# Substitutions in a nanobody against a rosid RepA-like cysteine endopeptidase

Target, cysteine endopeptidase RepA-like: MGTNNRVFGFWAFSSIAAVEGLTKISGNNLVSLSEQQLVDCTSGCKPGRITEAFDYIIKHNGISPDSEYPYQAKPGQCHNARPAIMIKRYEMVPSNNESALLDAVSRHPISVDIDAKMDSFRYYKEGVLDSRDCGTEVNHAVALVGYGVTDDGIKYWLAKNSWGENWDEKGYIRLRRMVDNWPEGTCGLAQYAYYPVV

Starting nanobody, numbered sequentially along the chain: QVQLQESGGGLVQAGGSLRLSCAASGSIAGIKTMGWYRQAPGKEREQVAGINILGITLYADSVKGRFTISRDNDTVYLQMNSLKPEDTAVYYCAAGKLFGFDDEEDFDYWGQGTQVTVSS

The predicted pose of the binder on its target:
């Protein structure tokens, strides 16, 4: 676990987290959805994009439960499985605009690309990761699932990462929010942000 | 109209435990986030813990590892272990229609509060 910062299919995990969140918000039971289906049926082992994941779900009339298409941590052959959840489209949050991003995150989870190369991100354990501790050349994807403020007034985004429950704060990281003169956002999180629509 | 009812406060010795409960009633369908705040005499209200409908939890650094927030339908709980005198405060339950944990901005409904007193 500890030093392995790369989980196969991070873009699929980010996209699935957003779709799962949307389902729960709509009043339905939370159903775990298949990241493996996205891996097998789009980019395989190459890094994919959040937009390709959503395009697949739209084009193939949905995404299947994880129980019917389990995660294998390696590329497999794309196969049919009964879809559980459909989306109509996806939207991009205006780039480099954390106010627009805040409005979006306040209503539903958002898939974002981030720069996770820096040791401060890779070995994050706790606290709020500051904008000066990571770059803005995106190479990873997470889901923004909330936001808040610390006791001493530091605003943050709450991000769900795909590196397992034992990394960081049980698979979540707090990223500094609304940093002055930093339009890309901490770790570039405001550059490429997307959400599904039903 | 959402009503929040706290219970479980009281007096406890340092190192002890308490469990707070908050039952939500009324028009609760739109509630996305619930949480616990506390206010000690002469201080501003501060966040203790939060939980959203996705099961995502958040804790103030001062209580991490000692407090656990959980949710069972329309009731939220705060298990407080290893209590310290500095945890003495009135604890408020809060609920909001947004996913944020920025207290007054994101929380639309507040309970009456329950006193927690930790003696040394």
């Amino acid at each position: 676990m500890g030093t392995n910062n790369r989980v196969f299919g991070f873009w699929a995990f980010s996209s699935i987290a957003a779709v799962e969140g949307l389902t729960k918000i709509s009043g339905n039971n939370l159903v775990s959805l298949s990241e493996q289906q996205l891996v097998d049926c789009t980019s395989g082992c190459k890094p994919g994009r959040i937009t390709e994941a959503f395009d697949y779900i739209i084009k193939h009339n949905g995404i299947s439960p994880d129980s019917e298409y389990p995660y294998q941590a390696k590329p497999g052959q794309c196969h049919n499985a009964r879809p559980a959840i459909m989306i109509k489209r996806y939207e991009m949050v205006p780039s480099n605009n954390e106010s627009a991003l805040l409005d979006a995150v306040s209503r539903h989870p958002i898939s974002v690309d981030i720069d996770a190369k820096m040791d401060s991100f890779r070995y994050y354990k706790e606290g709020v990761l500051d904008s000066r501790d990571c770059g803005t050349e995106v190479n990873h994807a997470v889901a923004l699932v909330g936001y808040g403020v610390t006791d001493d007034g530091i605003k943050y985004w709450l991000a769900k990462n795909s590196w397992g429950e034992n990394w960081d704060e049980k698979g979540y990281i707090r990223l500094r929010r609304m940093v002055d003169n930093w339009p890309e956002g901490t770790c570039g999180l405001a550059q490429y942000a997307y959400y599904p629509v039903v | 109209q959402v009503q929040l009812q706290e219970s479980g406060g009281g007096l406890v010795q340092a190192g002890g435990s308490l469990r707070l409960s908050c039952a939500a009633s009324g028009s609760i369908a739109g509630i996305k986030t619930m949480g616990w705040y506390r206010q000690a005499p002469g201080k501003e209200r501060e966040q203790v813990a939060g939980i959203n409908i996705l099961g995502i939890t958040l804790y103030a650094d001062s209580v991490k590892g000692r407090f656990t927030i959980s949710r069972d339908n329309d009731t939220v709980y705060l298990q407080m272990n290893s209590l310290k005198p500095e945890d003495t405060a009135v604890y408020y339950c809060a609920a909001g229609k947004l996913f944020g944990f920025d207290d007054e901005e994101d929380f639309d409904y507040w309970g009456q509060g329950t006193q927690v007193t930790v003696s040394s």

All structures and outcomes here are computational predictions, judged at the binding interface, and none has been measured.

## Trial 1: phenylalanine 99 to tyrosine, glycine 100 to tyrosine

Should I prioritize these substitutions over the starting design, our first reference?

Result: No, predicted binding falls sharply.

In the reference, CDR3's Phe99 nestles against the target's Ile25 and Ser106 through Pro109, while Gly100 grazes target Tyr147. The variant has no reliable placement. An extra hydroxyl or a ring replacing glycine could crowd this loop.

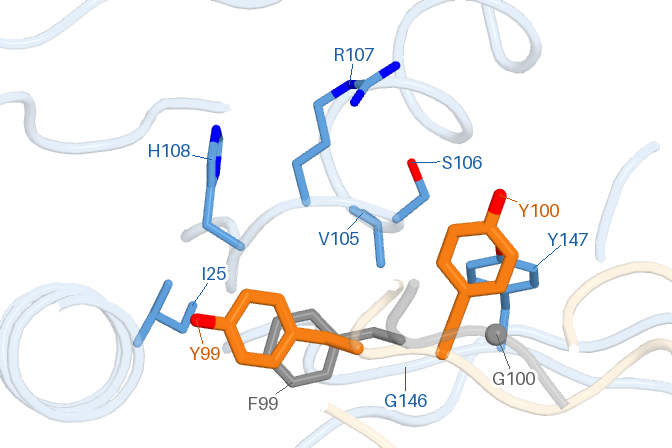
Tyrosines 99 and 100 overlaid on the earlier pose near target Ser106 and Tyr147, with old side chains gray, new ones orange and target residues blue. Here and below, any dashes link polar atoms that lie close in one sampled model; a bond that most other predictions lack is treated as absent in the text.

## Trial 2: isoleucine 53 to glutamate, glycine 100 to tyrosine

How would you describe their impact on binding?

Result: Strongly negative, the prediction says.

CDR2's Ile53 rests on the target's helical Lys24 and Ile25. Glutamate might pair with the lysine but would sacrifice hydrophobic packing. The variant's position is uncertain, and Tyr100 could again be responsible.

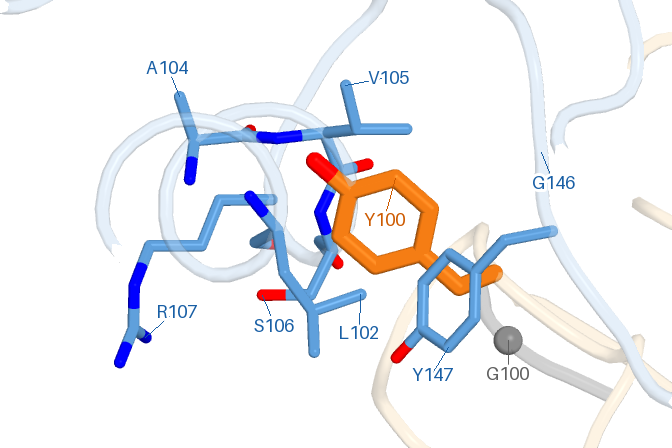
Glycine 100 to tyrosine, overlaid on the earlier pose near target Ser106 and Tyr147.

## Trial 3: leucine 54 to phenylalanine, isoleucine 56 to leucine

Does this pair bind more strongly than the reference?

Result: No, modelled binding weakens.

In CDR2, Leu54 meets the target's Gly21 and Lys24, and Ile56 lies on its Val145, Leu158 and Tyr172. Both replacements stay hydrophobic, which suggests a problem of shape, but no dependable pose emerges to locate it.

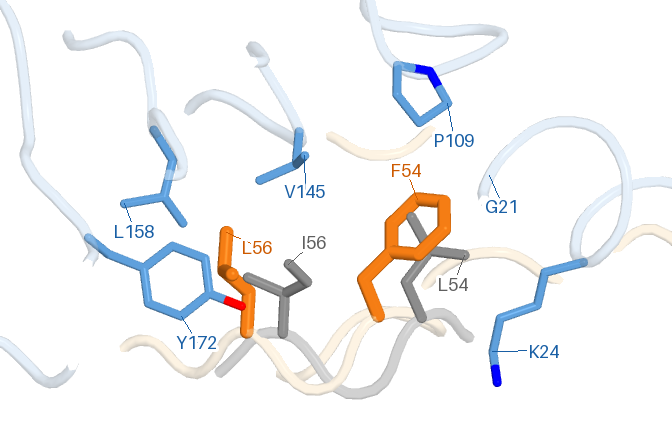
Phenylalanine 54 and leucine 56 with target Gly21, Lys24, Val145, Leu158 and Tyr172.

## Trial 4: isoleucine 53 to lysine, leucine 98 to asparagine

Verdict on these substitutions?

Result: Highly detrimental in the prediction.

The variant fails to settle on the target. Lysine would bring positive charge beside target Lys24, and asparagine would make CDR3's contact with target Ser106 polar. Either could cost the packing these positions supplied.

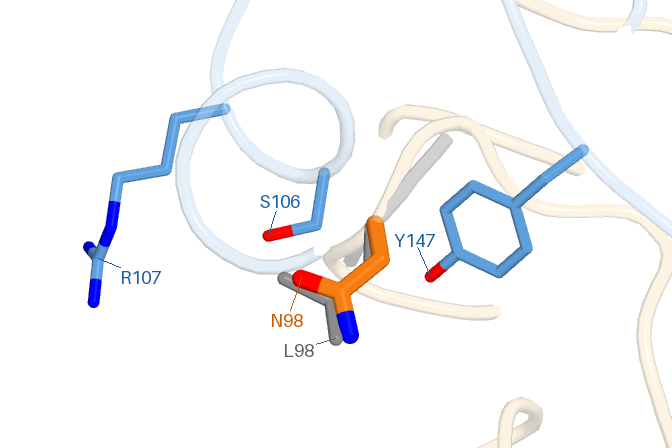
Leucine 98 to asparagine beside target Ser106, Arg107 and Tyr147.

## Trial 5: lysine 32 to isoleucine, leucine 54 to asparagine

Is this a gain-of-affinity pair?

Result: No, computed affinity drops steeply.

CDR1's Lys32 only brushes the target's Ile25 and Arg107, whereas Leu54 sits against that first helix at Gly21 and Lys24. Losing the leucine's nonpolar surface is a plausible cause, though the new contacts are unresolved.

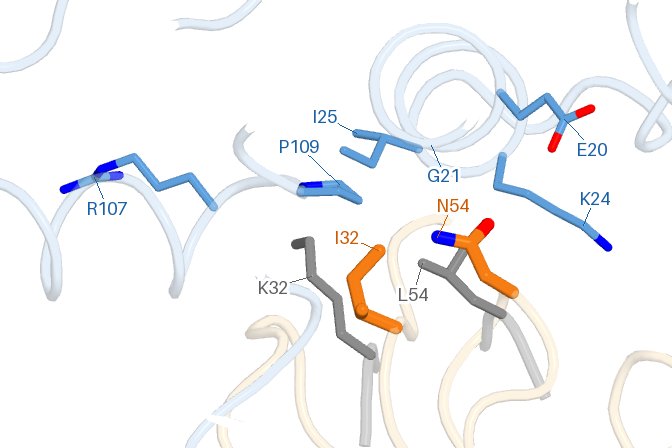
Asparagine 54 and isoleucine 32 with target Gly21, Lys24, Ile25 and Arg107.

## Trial 6: glycine 100 to leucine, phenylalanine 101 to leucine

Are these substitutions worth prioritizing?

Result: No, expect much weaker binding.

The backbone of the nanobody's Phe101 hydrogen-bonds to that of Tyr147, on a target strand. Such pairing needs precise geometry, which may depend on the flexible glycine next door. The variant yields no trustworthy pose.

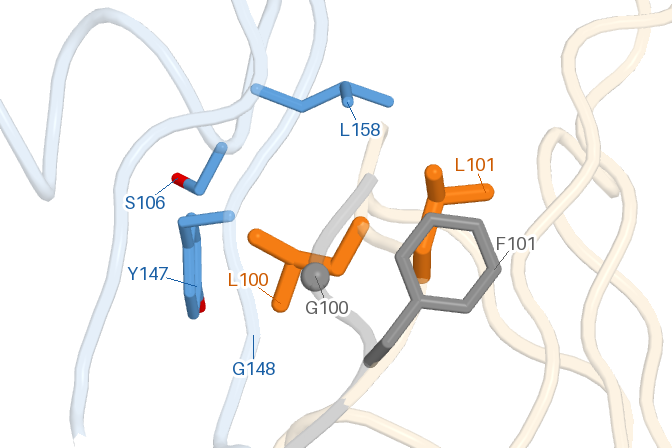
Leucines 100 and 101 near target Tyr147, Gly148 and Leu158.

## Trial 7: leucine 54 to phenylalanine, aspartate 106 to glutamate

What is the likely impact on binding?

Result: Positive, by prediction. This variant becomes the reference.

Phe54 keeps the target's Gly21 and Lys24 and also reaches its Pro109 and Val145. CDR3's Glu106 preserves the aspartate's packing and hydrogen bond with target Tyr147. Elsewhere, the nanobody's Phe99 gains a backbone hydrogen bond to Tyr147, and framework Asp61 gains one to target Asp151, despite their like charges.

The broader ring may fill the site better, although credit belongs to the pair. Its success here casts suspicion on Leu56 in trial 3.

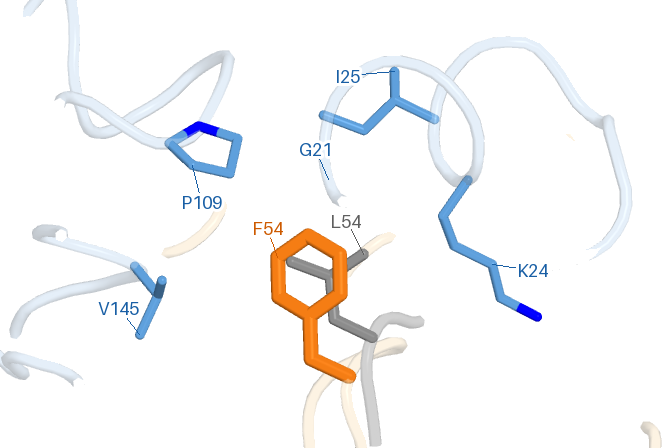
Leucine 54 to phenylalanine among target Gly21, Lys24, Ile25, Pro109 and Val145.

## Trial 8: leucine 58 to aspartate, leucine 98 to glutamate

Do these substitutions bring about stronger binding?

Result: No, predicted binding is far weaker.

In CDR2, Asp58 turns a glancing contact with target Tyr156 into a hydrogen bond, and Glu98 still rests on target Ser106. However, Phe99 loses its backbone bond to target Tyr147. That loss, plus the cost of stripping water from charged groups, may outweigh the new bond.

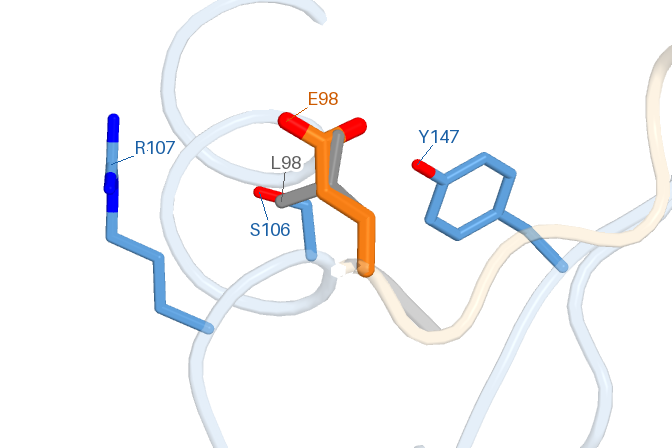
Leucine 98 to glutamate beside target Ser106, Arg107 and Tyr147.

## Trial 9: leucine 58 to tryptophan, aspartate 102 to glutamine

What is the verdict here?

Result: Detrimental, as modelled.

Trp58 lies against the target's Tyr156 and Leu158 and hydrogen-bonds to Tyr156 and the Tyr147 backbone. CDR3's Gln102 touches more of that strand but trades a salt bridge with target Arg177 for a hydrogen bond.

Phe54 shifts from target Val145 to Ile25, Lys32 leaves Ile25, and Phe99 loses its backbone bond to Tyr147. The added contacts apparently cannot repay these losses.

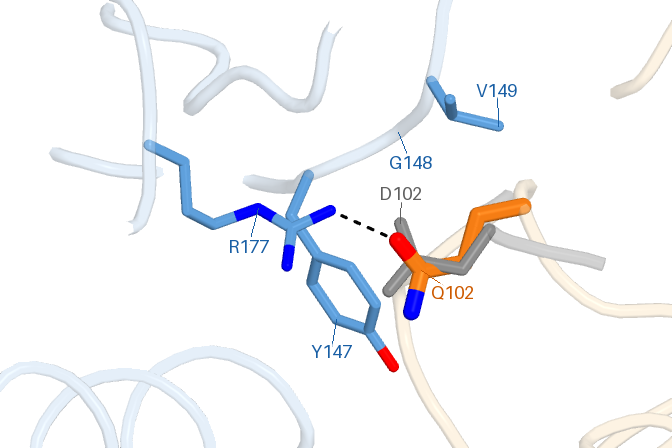
Aspartate 102 to glutamine with target Tyr147, Gly148, Val149 and Arg177.

## Trial 10: lysine 32 to isoleucine, aspartate 102 to valine

Does this pair gain affinity?

Result: No, predicted affinity is greatly reduced.

In the reference, Lys32 leans on target Ile25 and Asp102 pairs with target Arg177. Valine cannot make that salt bridge, a plausible reason the variant finds no stable placement. Ile32, also present in trial 5, may contribute.

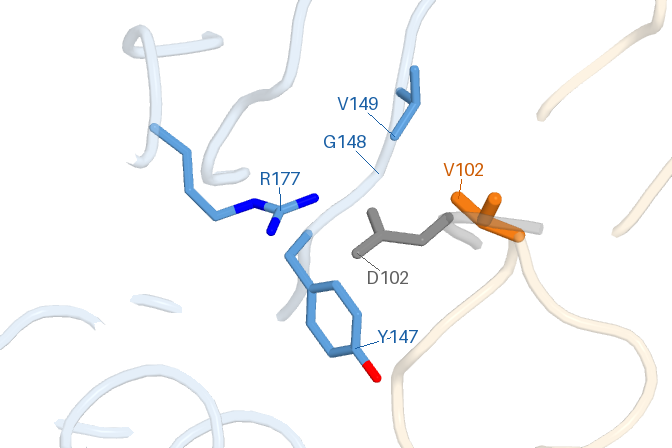
Aspartate 102 to valine near target Tyr147 and Arg177.

## Trial 11: phenylalanine 101 to leucine, glutamate 106 to glycine

Should I put this variant high on my list?

Result: No, computed binding falls a long way.

Both original residues hold target Tyr147, Phe101 through its backbone and Glu106 by packing and hydrogen bonding. Glycine removes a side chain altogether and may loosen CDR3. The resulting pose is too uncertain to read.

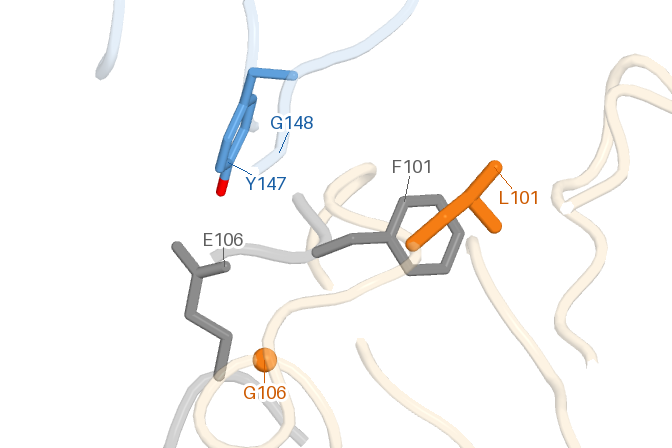
Leucine 101 and glycine 106 near target Tyr147 and Gly148.

## Trial 12: isoleucine 56 to valine, leucine 98 to isoleucine

How would you describe their effect?

Result: Positive, most likely. Both carry forward into the new reference.

Val56 gives up target Val145 but keeps Leu158 and Tyr172, while Ile98 stays on target Ser106. Phe54 picks up target Ile25 as Lys32 releases it. These exchanges do not obviously explain the gain; side chains branched near the backbone may simply fit well here.

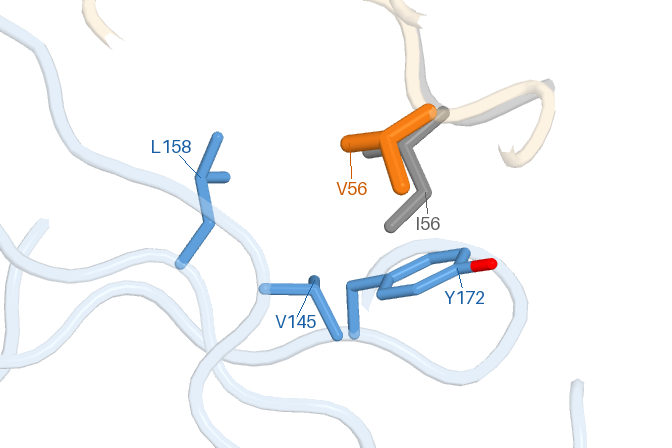
Isoleucine 56 to valine with target Val145, Leu158 and Tyr172.

## Trial 13: aspartate 102 to asparagine, glutamate 106 to tyrosine

Does this variant bind more tightly than the reference?

Result: No, binding is predicted to weaken greatly.

Asparagine resembles aspartate but lacks the charge that pairs with target Arg177. Tyrosine puts a bulky ring where glutamate bonded to target Tyr147. With no credible pose, either could be the cause.

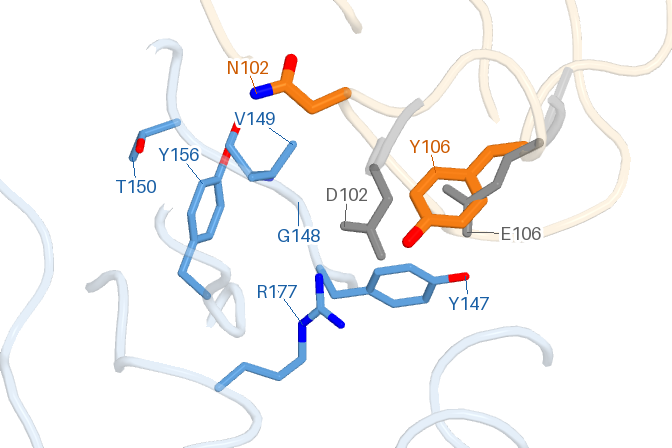
Asparagine 102 and tyrosine 106 overlaid on the earlier pose near target Tyr147 and Arg177.

## Trial 14: isoleucine 53 to alanine, isoleucine 98 to leucine

Verdict on this pair?

Result: Very detrimental, according to the prediction.

The variant cannot be placed reliably. Leu98 already sat against target Ser106 in earlier references, so suspicion falls on Ala53, probably too short to cover the target's Lys24 and Ile25.

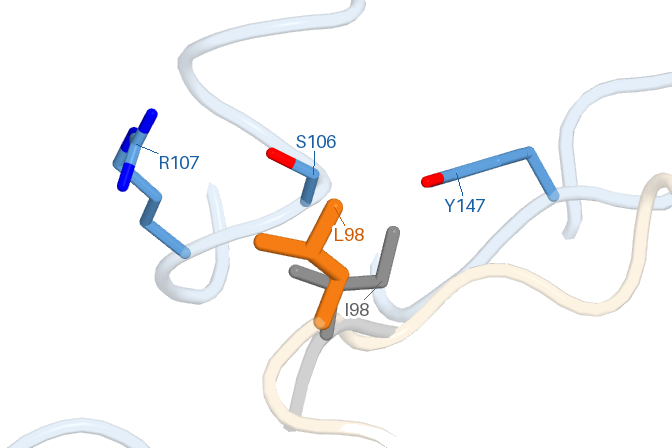
Isoleucine 98 to leucine beside target Ser106, Arg107 and Tyr147.

## Trial 15: phenylalanine 54 to glutamine, phenylalanine 101 to tyrosine

Are these gain-of-affinity substitutions?

Result: No, modelled affinity plunges.

Phe54 spans the target's Gly21, Lys24, Ile25 and Pro109, a surface that polar glutamine probably suits poorly. Tyr101 adds a hydroxyl to a residue bonded to target Tyr147. The variant's contacts remain unresolved.

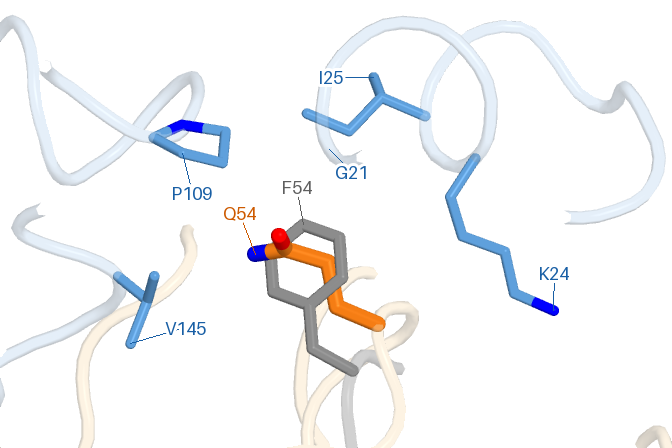
Phenylalanine 54 to glutamine among target Gly21, Lys24, Ile25 and Pro109.

## Trial 16: alanine 29 to serine, leucine 58 to valine

Should I prioritize making this variant?

Result: Yes, predicted binding rises substantially. It becomes the reference.

CDR1's Ser29 just reaches target Ile25, where alanine had no steady contact. Val58 grazes target Tyr156, as leucine did, and now Leu158 too. Such light contacts do not explain so large a gain, and neither substitution is tested alone.

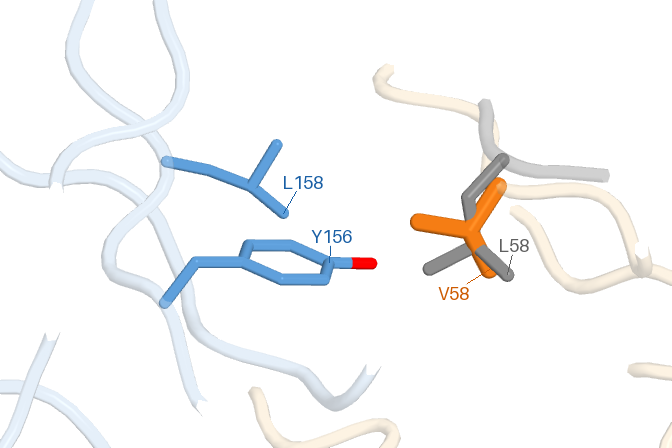
Leucine 58 to valine near target Tyr156 and Leu158.

## Trial 17: glycine 100 to arginine, phenylalanine 101 to histidine

What impact do these substitutions have?

Result: Strongly negative, as computed.

Phe101 now rests on target Leu158 besides bonding to Tyr147. Histidine is more polar, and arginine adds bulk and charge where glycine barely met Tyr147. Either might unsettle CDR3, and no convincing pose appears.

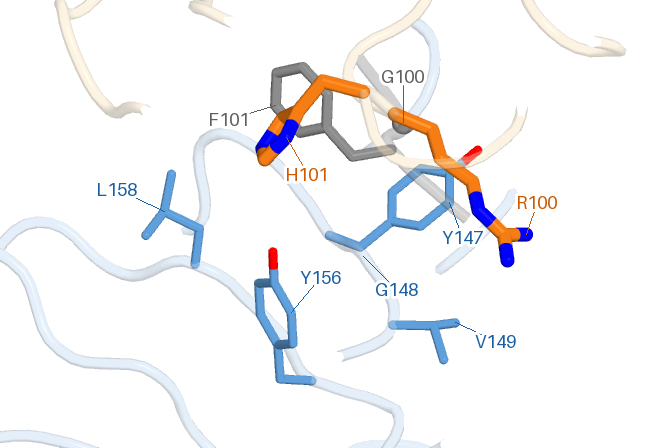
Histidine 101 and arginine 100 near target Tyr147, Tyr156 and Leu158.

## What this target wants from a binder

The best design comes from trial 16 and combines Ser29, Phe54, Val56, Val58, Ile98 and Glu106. It is predicted to bind far better than the start, with a confidently modelled interface.

Final nanobody: QVQLQESGGGLVQAGGSLRLSCAASGSISGIKTMGWYRQAPGKEREQVAGINIFGVTVYADSVKGRFTISRDNDTVYLQMNSLKPEDTAVYYCAAGKIFGFDDEEEFDYWGQGTQVTVSS

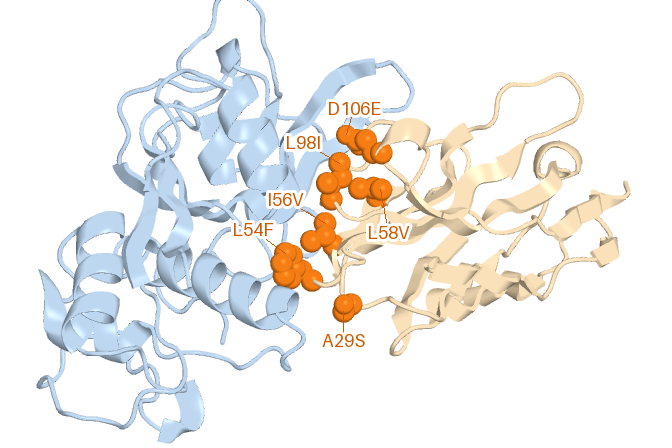
The final complex, target pale blue and nanobody pale orange, with substituted side chains as orange spheres.

The predictions favor hydrophobic cover of the target's helices: Ile53 and Phe54 around Lys24 and Ile25, and Ile98 and Phe99 around Ser106. On the target's strands they favor compact valines at 56 and 58, near Leu158, with Asn52 hydrogen-bonding to the Val145 backbone.

In CDR3 they favor keeping Phe99, Gly100 and Phe101, whose phenylalanines pair backbone to backbone with target Tyr147. They also favor acids at 102, for the salt bridge to target Arg177, and at 106, for the hydrogen bond to Tyr147.

Because substitutions come in pairs, individual causes remain inferences. Still, the predictions argue against replacing Gly100 or Phe101, neutralizing Asp102, shrinking Ile53, or putting polar or charged side chains at 53, 54 or 98. They also discourage adding hydrogen bonds at 58 when CDR3's backbone pairing is lost in the exchange.